The target is a protein from Gammaproteobacteria that contains an aspartate/homoserine dehydrogenase NAD-binding domain. The binder is a 115-residue nanobody.

Target sequence: MADDTVNGDIRVALVGLGEIGELFAEMLLEQTQVKNAPVKIVAVADRHLDSPIALGFAQNNIPVFEDALDLVDLGDKVDIIFNLTENPSVDVSMNLRLMKNKNRHTVIVPVMVAKLLQVFFAD

Starting nanobody: QVQLVESGGGLVQAGGSLRLSCAASGFGEFDNVAAWYRQAPGKEREWVAAITKKGGETKYADSVKGRFTISRDNAKNTVYLQMNSLKPEDTAVYYCYVFEFRRYWGQGTQVTVSA

Here is the predicted structure of the unmutated complex.
């Protein structure tokens, strides 16, 4: 299957599967897997490739990278990259890579926006 | 709905063995990852071992490789941790963990290894 999207799913990627990232991923997986929101997780990046959550993504055929810049290098096939780390240098490096790649499509979302979304979608 | 119940902890002398069990209920047919974590007094919770439902792939922390074996019986929805050659530094509360859409934790079982 070269393209299994239906109705133009929003393609998202996640950086960081620590405490904030795990909570955000849980929220997002409920929306995509249980409530059938038109969103698709296409890749994740995390320093701890052996963690149970990273293994869970890999087991479900979602690529897991160690370097956040590998997500940016996926190109305009990714609509939104959520930085779920508390490290603002990750935002800076990803945005610089987007400019270097001349990618005007992909949006980098800082952690405070992800936290805000969790407040509104909690329970 | 989802419940994880650990058993099999206890007191054992160094060099001994224990087998922990985690009975899981309320999970669907989705693929999941089961794991064991531990937390010693005054320390952060740390990962010990993980096993995938699909294919049974296992991963271990360096501190337990060759001594601990994680396994699962999918028909019984039970995850096991066979702990051999136990050392005093293995003393901790051991937690069962399952990831399936969200994280699930058991309440923990104490393992104490005396010198």

The site is mostly helical, spanning target residues from Glu22 to Gln33 and from Asp50 to Asn61. Numbering is sequential along each chain, with no antibody scheme, and residues belong to the nanobody unless marked as the target's.

Every structure and outcome here is computed, not measured. Each design is compared with the working design, the best so far.

## Design 1

Is Asp31→Asn a neutral change? Yes, it is predicted to be. This CDR1 residue still rests against target Gln59 and adds a backbone hydrogen bond with target Asn60. The extra bond brings no evident advantage, and Asp31 stays.

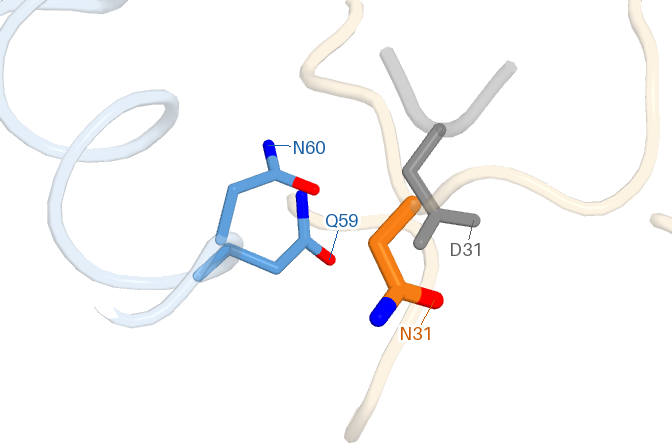
Asp31→Asn beside target Gln59 and Asn60, with the old side chain gray, the new one orange and target residues blue. Only one of the repeated predictions is pictured each time, with dashes for its possible hydrogen bonds; the discussion ignores those that don't recur across predictions.

## Design 2

What does Lys53→Ser do to binding? Predicted strength increases, and this becomes the working design. In CDR2, lysine offers target Gln59 only a backbone hydrogen bond. Serine keeps it and adds another, its short hydroxyl side chain suiting the glutamine's amide. That may outweigh the loss of Arg102's salt bridge with target Glu26.

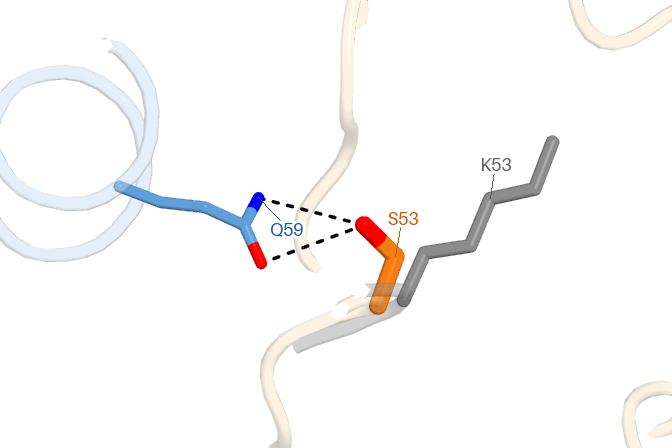
Lys53→Ser beside target Gln59.

## Design 3

Is the Asn32→Gln variant a stronger binder? No, it is predicted to be weaker, so Asn32 stays. This CDR1 asparagine has a backbone hydrogen bond with target Gln59, whereas the variant cannot be placed reliably. The extra methylene may disturb the loop's shape.

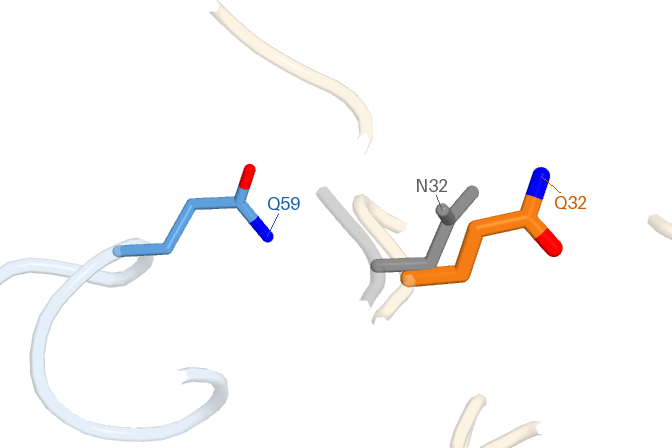
Asn32→Gln beside target Gln59.

## Design 4

Is Tyr97→Arg tolerated without loss of affinity? No, predicted affinity falls sharply, and Tyr97 stays. This CDR3 ring lies against target Pro52, a favorable pairing of aromatic face and proline. A flexible, charged arginine probably cannot supply that surface, and no dependable binding arrangement emerges.

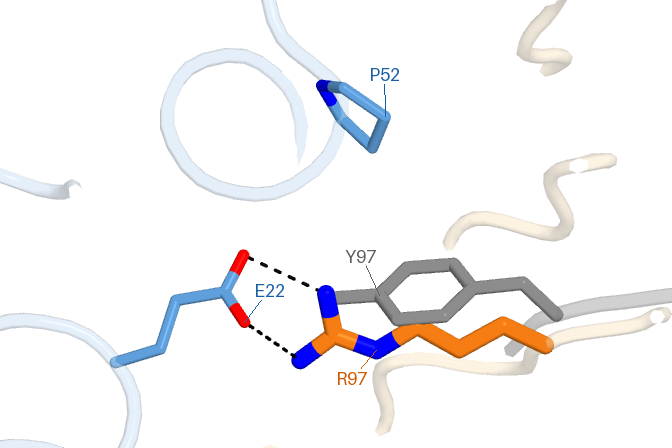
Tyr97→Arg with target Glu22 and Pro52.

## Design 5

Is it true that Phe99→Trp strengthens binding? Yes, modelled binding improves, and the replacement is kept. In CDR3, phenylalanine touches target Leu29 and Ile53. Tryptophan holds both and also reaches target Gly56, suggesting that the larger ring covers this nonpolar patch more fully.

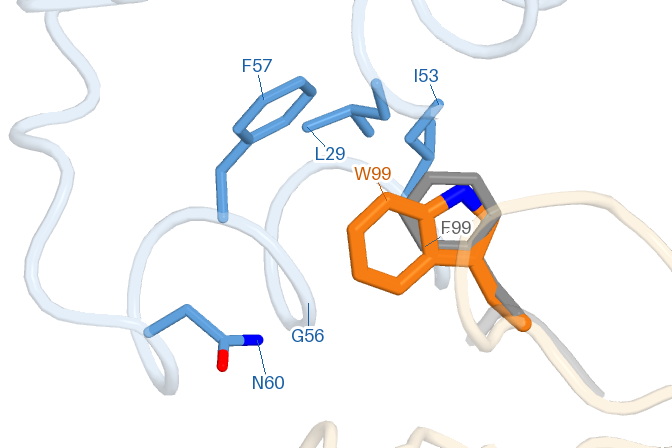
Phe99→Trp with target Leu29, Ile53, Gly56, Phe57 and Asn60.

## Design 6

If built, would Phe30→Glu + Asp31→Asn + Trp99→Phe beat the working design? Probably not; it is expected to fall short and is dropped. Position 30 loses its contacts with target Gln33 and Asn60. Position 31 gives up target Gln59 and its hydrogen bond to target Asn60, though it still touches the latter. Phe99 no longer reaches target Gly56. Undoing the tryptophan gain is a plausible cause, but three things change at once.

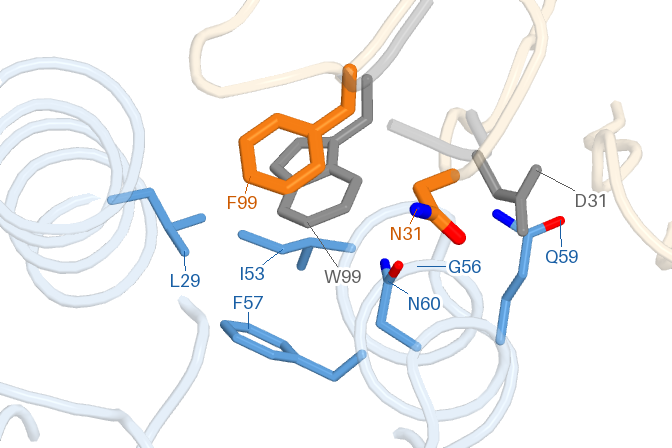
Trp99→Phe and Asp31→Asn with target Leu29, Ile53, Gly56, Phe57, Gln59 and Asn60.

## Design 7

Does Val33→Asp leave binding unchanged? No, it is predicted to be very detrimental, so Val33 stays. This CDR1 valine nestles against target Pro52 and Leu55. Burying a carboxylate against these nonpolar residues is probably costly, and the variant's position on the target becomes uncertain.

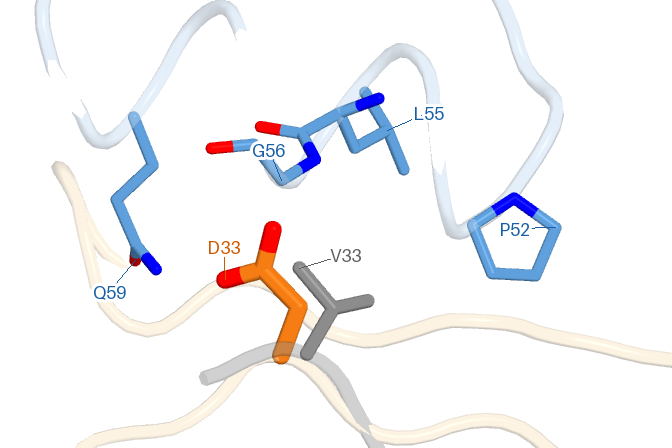
Val33→Asp, laid onto the earlier design's pose, with target Pro52, Leu55, Gly56 and Gln59.

## Design 8

How does Ala35→Tyr + Ser53→Gln + Arg103→Ser affect binding? Computed strength drops steeply, and all three are discarded. Ala35 sits against target Pro52, Ser53 hydrogen-bonds to target Gln59, and Arg103 forms salt bridges with target Glu22 and Glu26. The variant has no trustworthy placement. Crowding the proline, displacing the hydroxyl or removing the charge could each contribute.

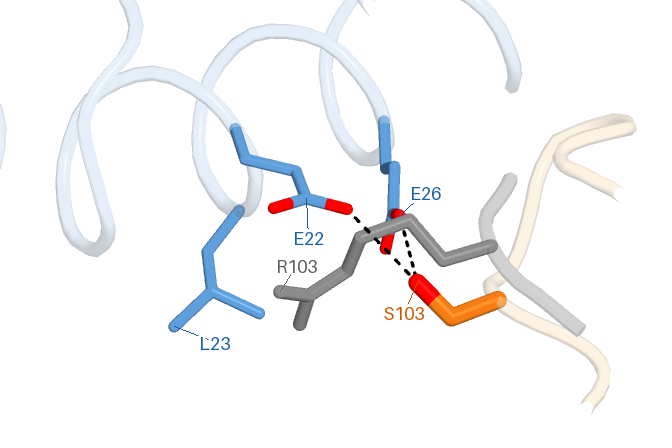
Arg103→Ser with target Glu22, Leu23 and Glu26.

## Design 9

Does Phe30→Glu alone make a stronger binder? No, the two are predicted to be equivalent, and Phe30 stays. Glutamate abandons target Gln33 and Asn60 and pairs with the nanobody's own Arg102. Trp99 gains contact with target Glu26, while Asp31's packing and one Ser53 hydrogen bond on target Gln59 disappear, as does Lys59's salt bridge with target Asp50. The even result points further toward Trp99→Phe as the cost in design 6.

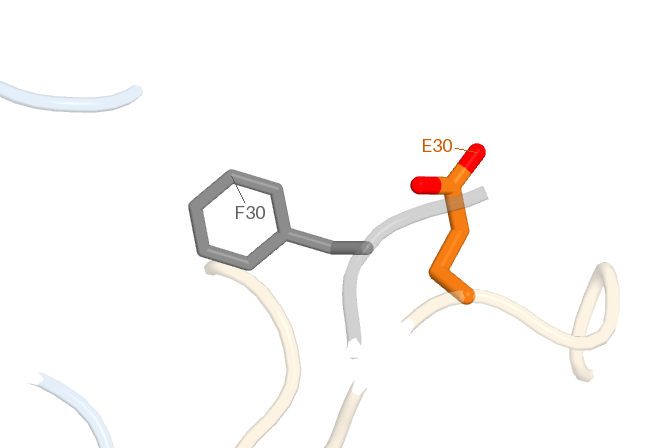
Phe30→Glu, with the old binder laid onto the new pose and no target residue near enough to draw.

## Design 10

Can the nanobody take Val33→Ala without losing affinity? No, the predicted loss is large, and valine remains. Its contacts with target Pro52 and Leu55 give way to an unresolved binding arrangement. Alanine carries no charge, so the likely problem here is too little nonpolar bulk.

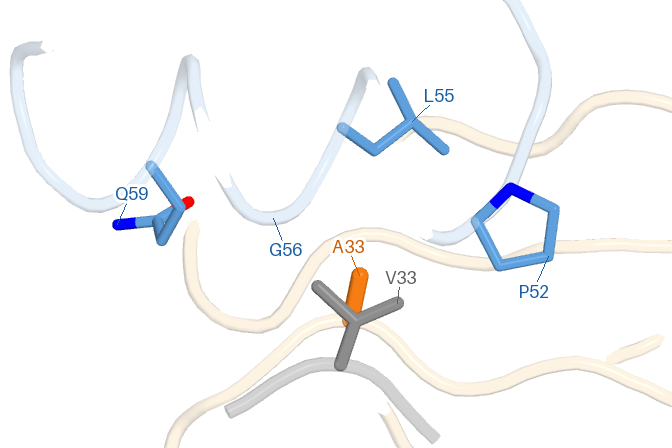
Val33→Ala with target Pro52, Leu55, Gly56 and Gln59.

## Design 11

Does Val33→Leu strengthen binding? No, modelled binding gets far weaker, and valine is retained. Leucine is nonpolar too, yet it finds no reliable fit against target Pro52 and Leu55. Taken with aspartate and alanine, this suggests that the spot needs valine's compact, branched shape as well as its hydrophobicity.

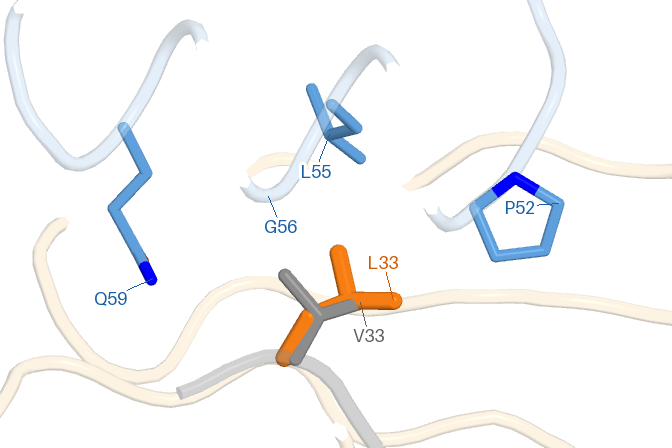
Val33→Leu with target Pro52, Leu55, Gly56 and Gln59.

## Design 12

Would Thr58→Ala + Phe101→Asn outperform the working design? Most likely yes, by prediction, and both are carried forward. Neither residue at CDR2 position 58 makes lasting target contact. In CDR3, Phe101 only leans on target Gln33, whereas asparagine hydrogen-bonds to it and touches target Leu29. Trp99 exchanges target Gly56 for Glu26, Phe30 leaves target Gln33, and Lys59 loses its salt bridge with target Asp50. The polar pairing may help, but neither replacement is tested alone.

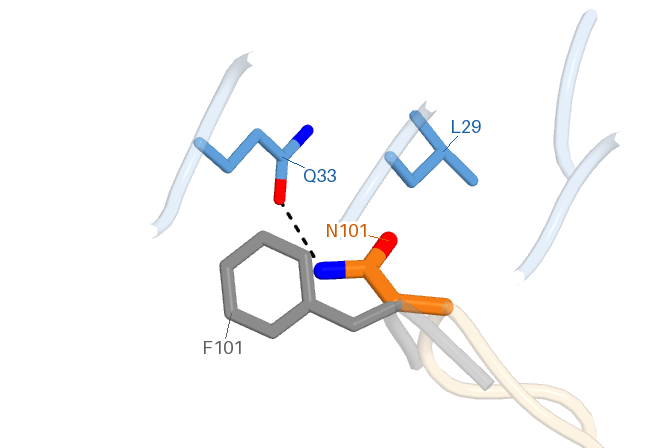
Phe101→Asn with target Leu29 and Gln33.

## Design 13

Is Asp31→Asn + Asn101→Gly neutral for binding? Yes, in the prediction, so the working design stands. Glycine loses the hydrogen bond to target Gln33 and only grazes target Glu26 and Leu29. Asn31 adds backbone hydrogen bonds with target Gln59 and Asn60, Phe30 regains target Gln33 and Asn60, and Trp99 shifts from target Glu26 to Leu29. Either the gains compensate or Asn101's bond matters little.

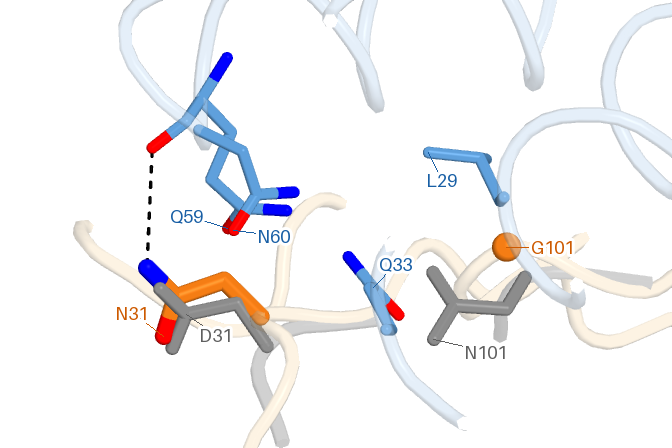
Asp31→Asn and Asn101→Gly with target Leu29, Gln33, Gln59 and Asn60.

## Design 14

What is the effect of Ala50→Gly + Thr52→Arg + Tyr97→Arg? Predicted binding weakens greatly, and none is kept. In CDR2, Ala50 brushes target Asp50, Pro52 and Leu55, and Thr52 rests on target Gln59. Tyr97 covers target Pro52 and hydrogen-bonds to target Glu22. The variant cannot be positioned with confidence. Tyr97→Arg was very damaging alone and could account for this, leaving the other two unjudged.

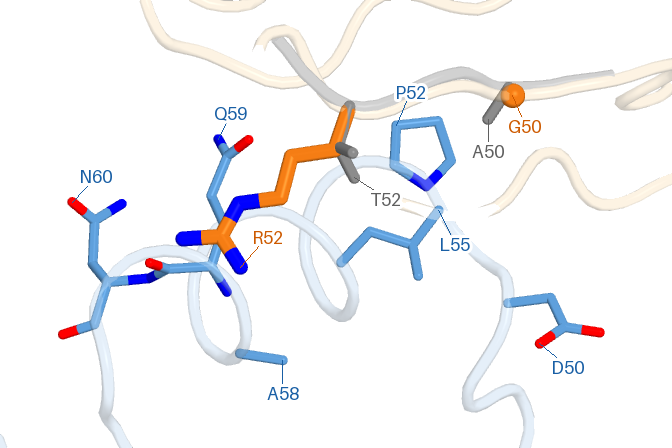
Thr52→Arg and Ala50→Gly, laid onto the earlier design's pose, with target Asp50, Pro52, Leu55, Ala58, Gln59 and Asn60.

## Design 15

Does the Glu100→Asp variant bind more strongly? Yes, it is predicted to, and it becomes the working design. Neither acid holds a steady target contact, and Asp31 stops touching target Gln59, so the contacts do not explain the gain. The shorter side chain might influence how CDR3 sits.

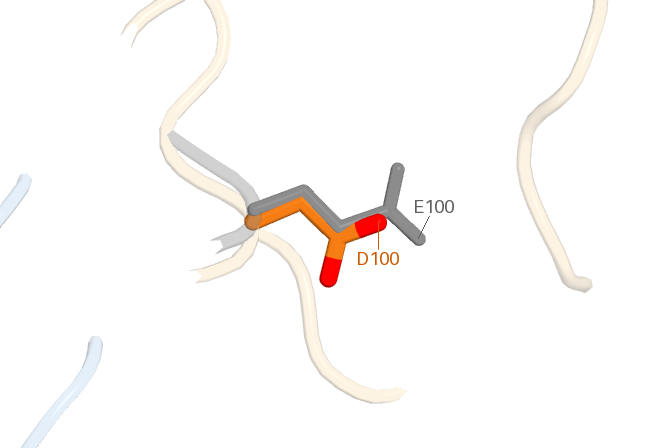
Glu100→Asp, with no target residue near enough to draw.

## Design 16

Is affinity preserved with Phe30→Pro + Asp31→Asn + Gly55→Asp? Yes, computed affinity even improves, and all three are adopted. Position 30 has no stable target contact before or after, position 31 still skims target Gln59 and Asn60, and Asp55 in CDR2 comes just within reach of target Gln59. These faint contacts explain little. Proline might stiffen CDR1, but the credit cannot be divided.

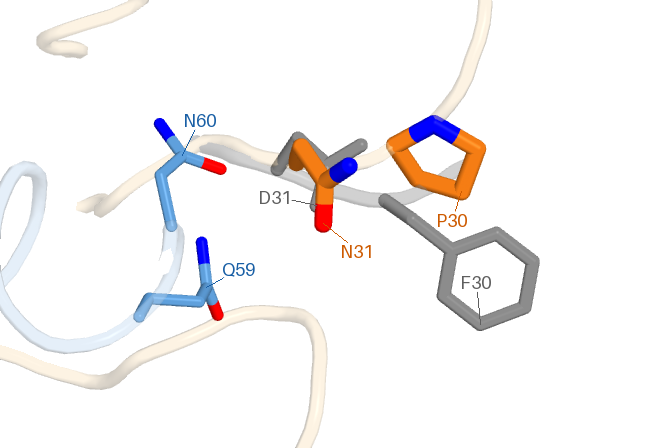
Asp31→Asn and Phe30→Pro with target Gln59 and Asn60.

## Design 17

Is it true that Ser53→Phe tightens binding? No, predicted binding gets weaker, so serine stays. Like the original lysine, phenylalanine makes the backbone hydrogen bond to target Gln59 but lacks serine's second bond. This supports the idea that the small hydroxyl side chain is what helps.

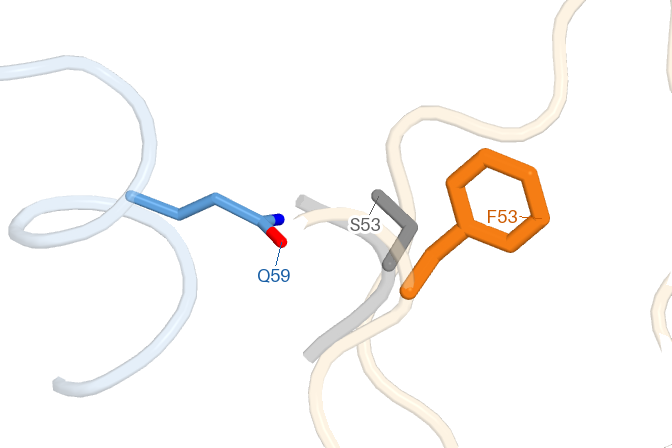
Ser53→Phe beside target Gln59.

## Design 18

Would an Ala34→Met variant come out ahead? Probably not; the two are expected to be even, and Ala34 stays. Neither side chain at this CDR1 position engages the target consistently, which may be why the added bulk matters little. Trp99 loses a contact with target Pro52 at no evident cost.

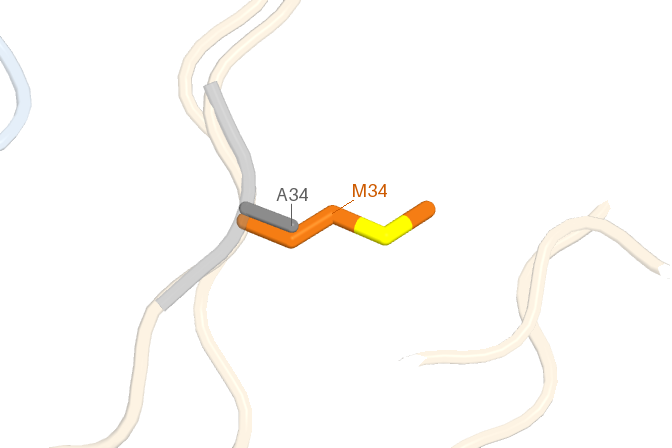
Ala34→Met, with no target residue near enough to draw.

## What the target wants

The best overall is design 16, predicted to bind far better than the start, with a confidently modelled interface. It carries Phe30→Pro + Asp31→Asn + Lys53→Ser + Gly55→Asp + Thr58→Ala + Phe99→Trp + Glu100→Asp + Phe101→Asn.

Final nanobody: QVQLVESGGGLVQAGGSLRLSCAASGFGEPNNVAAWYRQAPGKEREWVAAITSKDGEAKYADSVKGRFTISRDNAKNTVYLQMNSLKPEDTAVYYCYVWDNRRYWGQGTQVTVSA

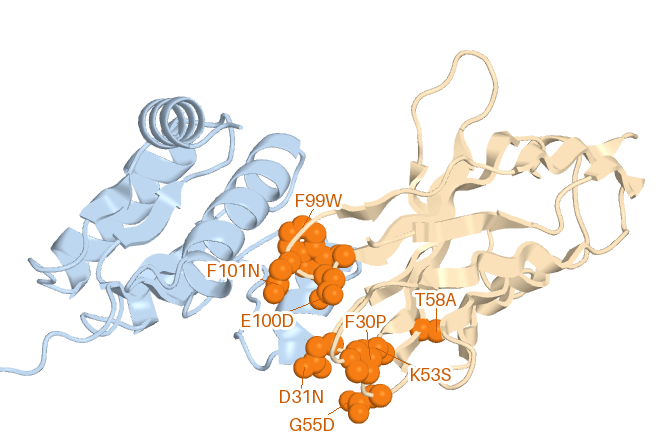
The whole final complex, with the target pale blue, the nanobody pale orange and side chains that differ from the start as orange spheres.

The predictions favor a closely fitted, largely nonpolar surface around target Pro52, formed by Val33, Ala35, Tyr37, Trp47 and Tyr97. Position 33 prefers valine and position 97 its aromatic ring. Position 99 favors the broad tryptophan, which finally spans target Ala25, Glu26, Leu29, Pro52 and Ile53.

Polar contacts surround this core. Target Gln59 takes backbone hydrogen bonds from Asn32, Ser53 and Lys54, with a small hydroxyl side chain favored at 53. Arg102 and Arg103 supply positive charge to target Glu26, and Arg103 also to target Glu22, though neither is tested alone. Positions 30, 31, 34 and 101 appear more forgiving.

The predictions argue against shrinking, enlarging or charging Val33, putting arginine at 97, lengthening Asn32, and placing a bulky side chain at 53.